Reshaping a nanobody against an Hpt domain protein

The target is an Hpt domain-containing protein from Hoeflea, possibly just one domain of it: MASYTPNASASQELPQAALDRIAELRRLFIERSDANLLQIRKLLELREVSGGSREKDGELIKLAHSLAGASALFGFPAQGEAAFNAETLLRSPGYSEAEFARVFRDLIGRLSALN

The starting design is a nanobody of 126 residues: DVQLVESGGGLVQAGGSLRVSCAASGRTFSKYAMGWFRQAPGKEREFVAAISRRYGLTYYADSVKGRFTISRDSAKNTVYLQMNSLKPEDTAVYYCAAIFPPIDLEDLKDGDVDYWGQGTQVTVSS

All structures and binding effects here are computed rather than measured, and may be mistaken. Numbering runs sequentially along each chain and follows no antibody scheme.

The nanobody sits on a mostly helical surface, chiefly through its CDR2 loop. Its Ser52 and the backbone of residues 53 to 55 hydrogen-bond to target Glu48, while the Arg54, Tyr55 and Leu57 side chains lie against the surrounding surface. The binder's Thr58 backbone bonds to target Arg41, and its Tyr59 to target Glu45. From CDR3, Pro102 rests on target Val49. Each mutant alters the best nanobody so far, called the reference.

1. The first substitution, p.Pro101Tyr, replaces a CDR3 proline that has no steady contact with the target. The predicted binding call is a large loss. The mutant cannot be placed on the target with confidence, so contacts offer no explanation. Proline restricts the backbone and may be holding the loop in a useful shape.

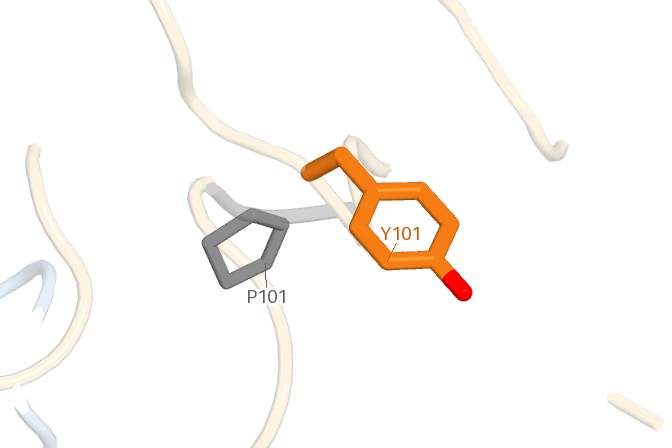
The p.Pro101Tyr site, with the old side chain gray and the new one orange; target residues, blue in close-ups, are too distant to appear here. Each close-up shows one of several predicted models, with close polar atoms joined by dashes; the description keeps to bonds found in a majority of the models.

2. In p.Tyr55Asn, a small amide replaces a CDR2 tyrosine that lies against target Arg47, Glu48 and Phe100 and hydrogen-bonds to Arg47 and Glu97. Following this change, the target is expected to be bound far more weakly than by the reference. No reliable pose emerges. Asparagine can form hydrogen bonds, but probably lacks the ring's reach and packing surface.

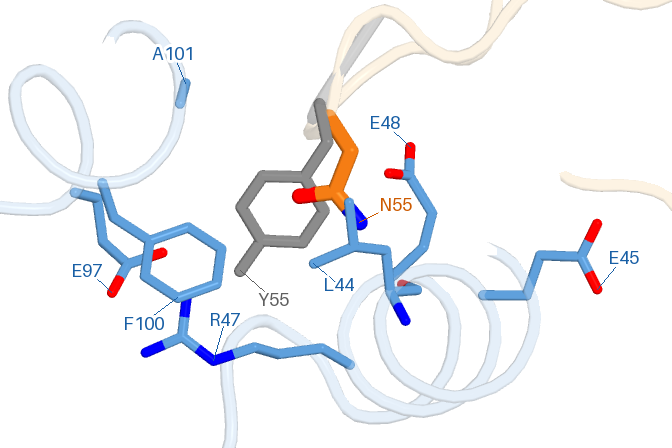
The p.Tyr55Asn mutant laid onto the reference pose, with target residues including Arg47, Glu48, Glu97 and Phe100.

3. Next, p.Arg54Tyr changes a CDR2 arginine that touches target Glu48, Gly51 and Gly52 and bonds to the Gly51 backbone. The bottom line is that predicted binding is about the same, so the reference stays. Tyrosine keeps the backbone bond and packing with Glu48 but gives up both glycines. Elsewhere, binder Tyr55 gains target Leu44, and binder Pro102 leaves target Val49. The arginine's reach to the glycines seems dispensable.

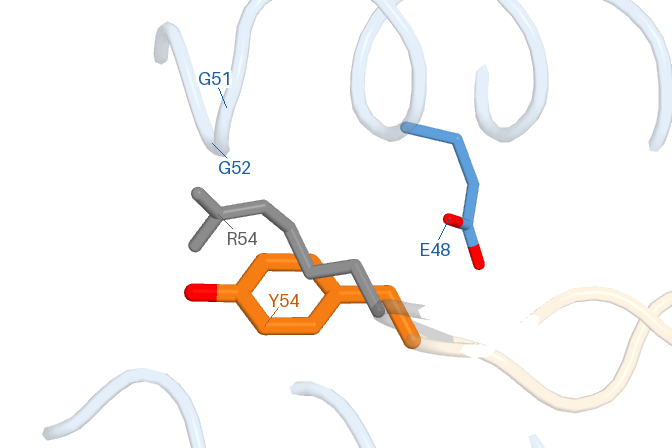
The p.Arg54Tyr substitution beside target Glu48, Gly51 and Gly52.

4. With p.Tyr55Ile, a branched hydrocarbon takes the ring's place against target Arg47, Glu48 and Phe100. The computed call is a heavy loss of binding. The complex has no dependable arrangement, which suggests that hydrophobicity alone cannot stand in for a flat ring with a polar tip.

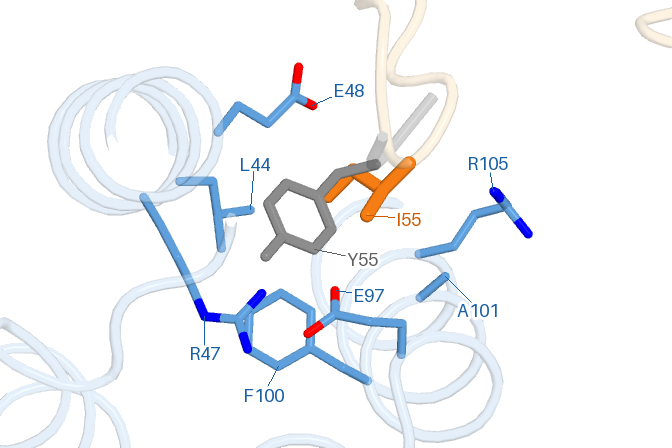
The p.Tyr55Ile substitution among target residues including Leu44, Arg47, Glu48 and Phe100.

5. In CDR3, p.Asp104Tyr replaces an aspartate with no lasting target contact. After this substitution, the target is predicted to be bound better than by the reference. The new ring settles on target Glu45 and Val49. It probably helps by covering nonpolar surface, and removing a negative charge near Glu45 may contribute. This mutant becomes the reference.

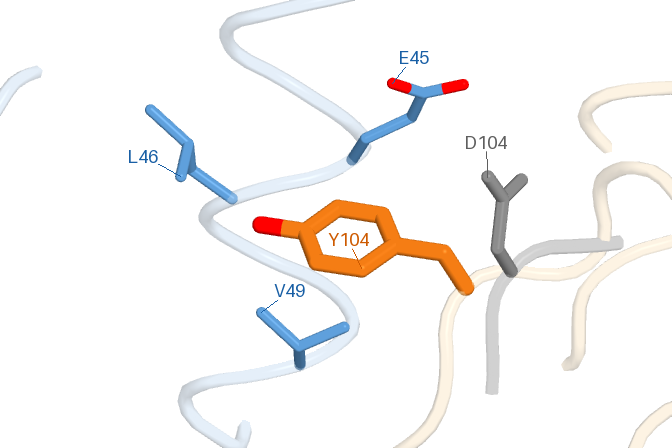
The p.Asp104Tyr substitution with target Glu45, Leu46 and Val49.

6. The substitution p.Leu57Met alters a CDR2 leucine resting on target Leu44 and Glu45. The upshot is poorer predicted binding. Methionine keeps both neighbours and also reaches target Arg41, so the contacts alone do not explain the loss. Its more flexible chain may fit less snugly.

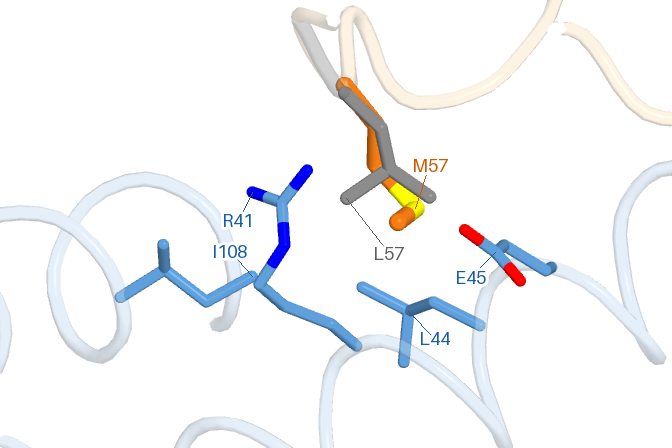
The p.Leu57Met substitution with target Arg41, Leu44, Glu45 and Ile108.

7. At the same spot over target Leu44 and Glu45, p.Leu57Ile swaps leucine for its isomer. The modelled call is a steep drop in binding, and no trustworthy pose is found. Isoleucine branches closer to the backbone, where it may crowd the loop. Together with methionine, it suggests that this position depends on leucine's particular shape.

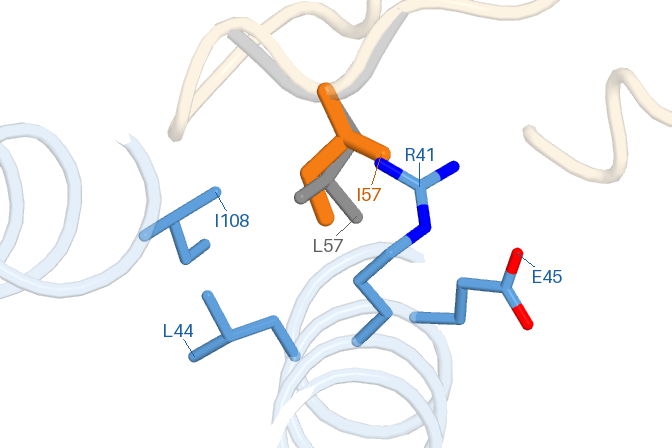
The p.Leu57Ile mutant laid onto the reference pose, near target Arg41, Leu44, Glu45 and Ile108.

8. In p.Pro102Gly, glycine replaces a CDR3 proline that touched target Val49 at the start but has no steady contact in the current reference. Following the swap, the target is expected to be held more tightly. Gly102 only grazes Val49, so direct contact hardly accounts for the gain. A freer backbone may let the loop settle more comfortably. The reference now carries Gly102 and Tyr104.

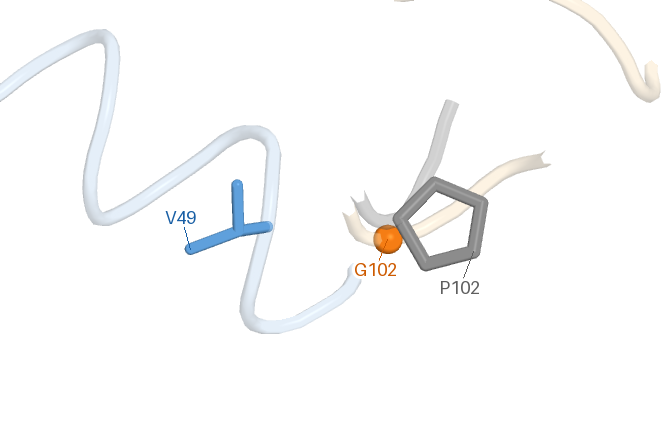
The p.Pro102Gly substitution beside target Val49.

9. Now p.Pro101Tyr is tried in the altered CDR3, where the proline still has no regular partner on the target. The bottom line is much poorer predicted binding. Again the nanobody's placement is uncertain. The same result in two versions of the loop supports a structural role for Pro101, though tyrosine could simply be too bulky.

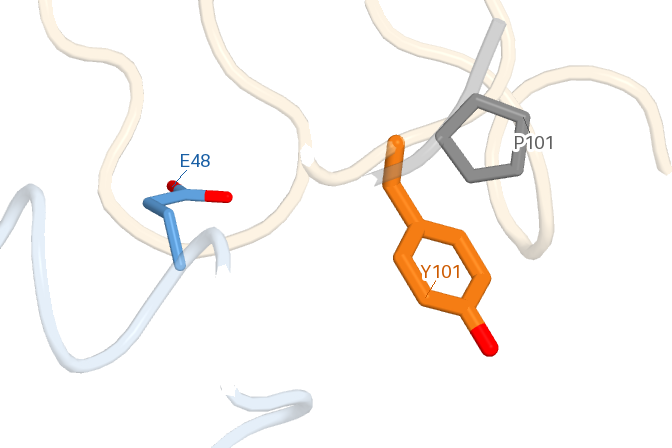
The p.Pro101Tyr mutant laid onto the reference pose, with target Glu48.

10. With p.Arg54Ser, a short polar residue replaces the arginine spanning target Glu48, Gly51 and Gly52. The predicted binding call is essentially no change, and arginine stays. Serine hydrogen-bonds to Glu48 and makes backbone bonds to target Glu48 and Arg105, while binder Tyr55 loses its bond to target Glu97. Arginine, tyrosine and serine all preserve the backbone bond to Glu48, which may be what matters here.

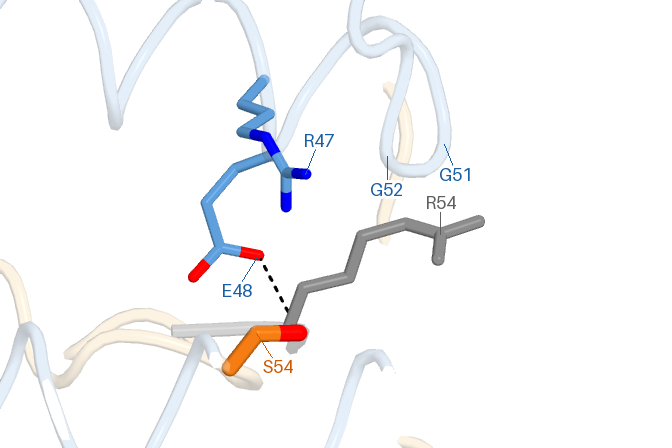
The p.Arg54Ser substitution with target Arg47, Glu48, Gly51 and Gly52.

11. The substitution p.Tyr104Leu exchanges the ring lying on target Glu45 and Val49 for a smaller aliphatic group. With it, the target is predicted to be bound far less well than by the reference. Leucine only brushes those residues. Since it too is uncharged, tyrosine's advantage probably comes from its broad ring more than from removing the original aspartate.

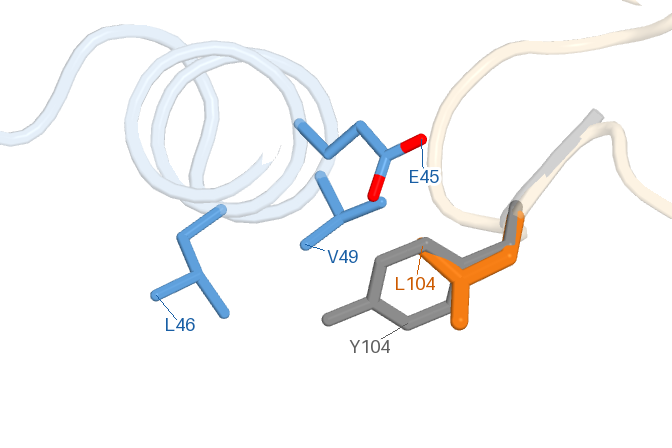
The p.Tyr104Leu substitution with target Glu45, Leu46 and Val49.

12. In p.Gly102Tyr, a large ring goes where glycine skims target Val49. The net result is much weaker modelled binding, with no convincing pose. The loop may lack room for the ring, or may need a backbone turn that glycine adopts more easily.

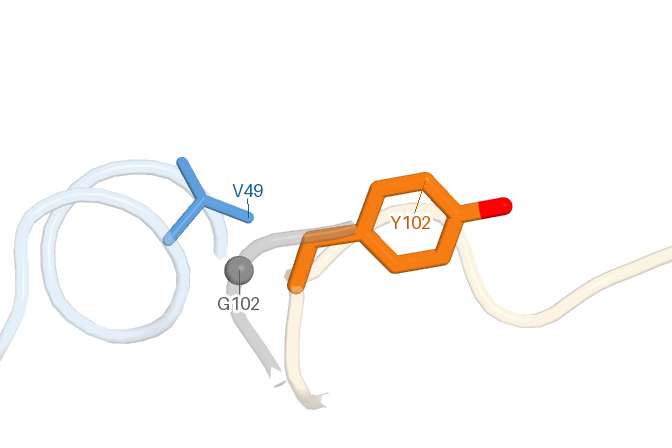
The p.Gly102Tyr mutant laid onto the reference pose, beside target Val49.

13. Next, p.Tyr55Val replaces a ring that now contacts target Leu44, Arg47, Glu48, Phe100 and Ala101, with hydrogen bonds to Arg47 and Glu97. The computed binding call is a large loss. Like the asparagine and isoleucine mutants, this one cannot be positioned reliably. All three side chains are probably too short to fill the space between the target's helices.

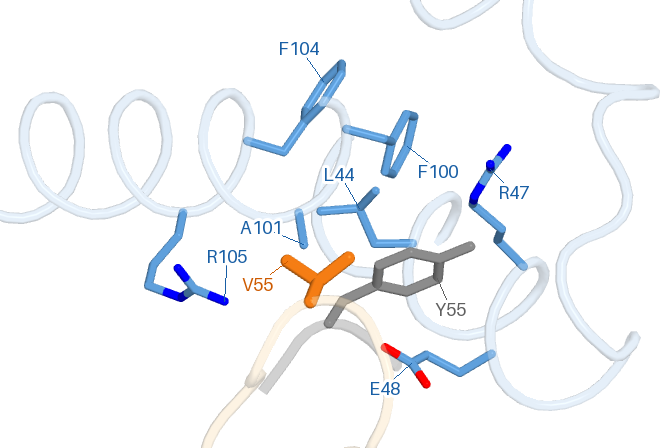
The p.Tyr55Val substitution among target residues including Leu44, Arg47, Glu48, Phe100 and Ala101.

14. In CDR2, p.Gly56Trp puts the largest side chain where glycine makes only glancing contact with target Glu48. Following this change, the target is expected to be bound better than by the reference. Trp56 lies against target Arg105, plausibly because an aromatic face suits arginine's flat, positive head. Binder Arg54 gains a backbone bond to that arginine and leaves target Gly52, while binder Tyr55 loses its bond to target Glu97. Trp56 joins the reference.

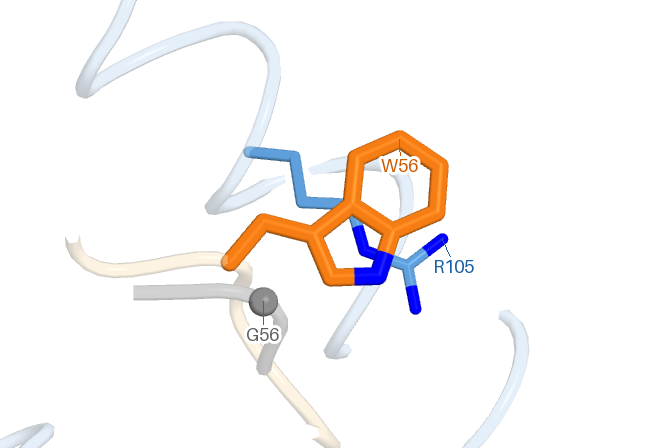
The p.Gly56Trp substitution beside target Arg105.

15. With p.Gly102Val, a small branched side chain replaces the glycine at the edge of target Val49. The bottom line is poorer predicted binding. Valine also scarcely meets Val49, and although target Glu97 gains a salt bridge to binder Arg54 and a hydrogen bond to binder Tyr55, neither explains a loss. Glycine outperforms proline, tyrosine and valine here, pointing to a need for small size or backbone freedom.

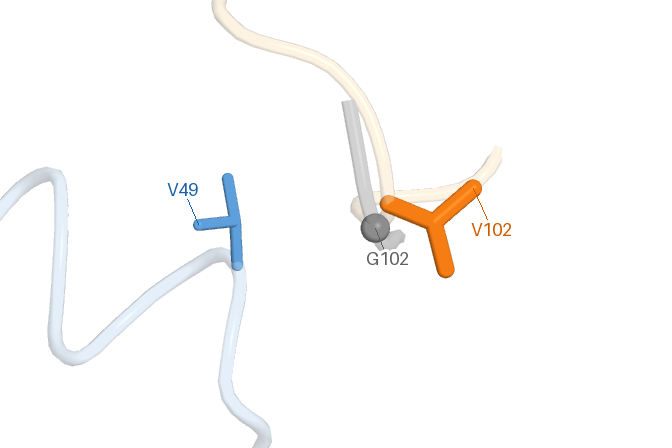
The p.Gly102Val substitution beside target Val49.

16. The substitution p.Arg53Asn changes a CDR2 arginine that now only lightly touches target Glu48 and Arg105. The predicted binding call is no real change, so the reference is kept. Asparagine makes the same faint contacts, suggesting that neither side chain contributes much.

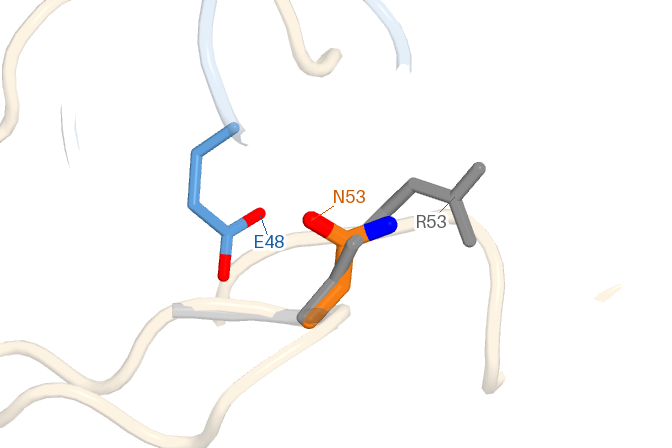
The p.Arg53Asn substitution beside target Glu48.

The best design overall is p.Gly56Trp + p.Pro102Gly + p.Asp104Tyr. It is predicted to bind far better than the start, and its interface is modelled with confidence.

Its sequence is: DVQLVESGGGLVQAGGSLRVSCAASGRTFSKYAMGWFRQAPGKEREFVAAISRRYWLTYYADSVKGRFTISRDSAKNTVYLQMNSLKPEDTAVYYCAAIFPGIYLEDLKDGDVDYWGQGTQVTVSS

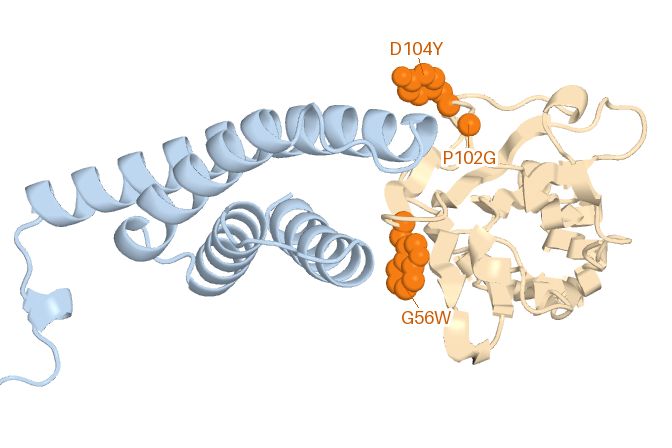
The final complex, with the target pale blue, the binder pale orange and the side chains that differ from the start as orange spheres.

The predictions favor a binder that surrounds target Glu48 with hydrogen bonds from Ser52 and the CDR2 backbone. Beside these, they favor tyrosine at binder position 55, reaching target Arg47 and Phe100, and leucine at 57, over target Leu44 and Glu45. Binder Thr58 and Tyr59 add bonds to target Arg41 and Glu45, though, like Ser52, they are never varied. Aromatic rings widen the interface, with tryptophan at 56 against target Arg105 and tyrosine at 104 across target Glu45 and Val49.

In CDR3, proline at 101 and glycine at 102 are preferred, probably for loop shape, while CDR2 positions 53 and 54 accept the alternatives tried. The changes to avoid, as predicted, are smaller nonaromatic residues at 55 or 104, methionine or isoleucine at 57, tyrosine at 101 and added bulk at 102.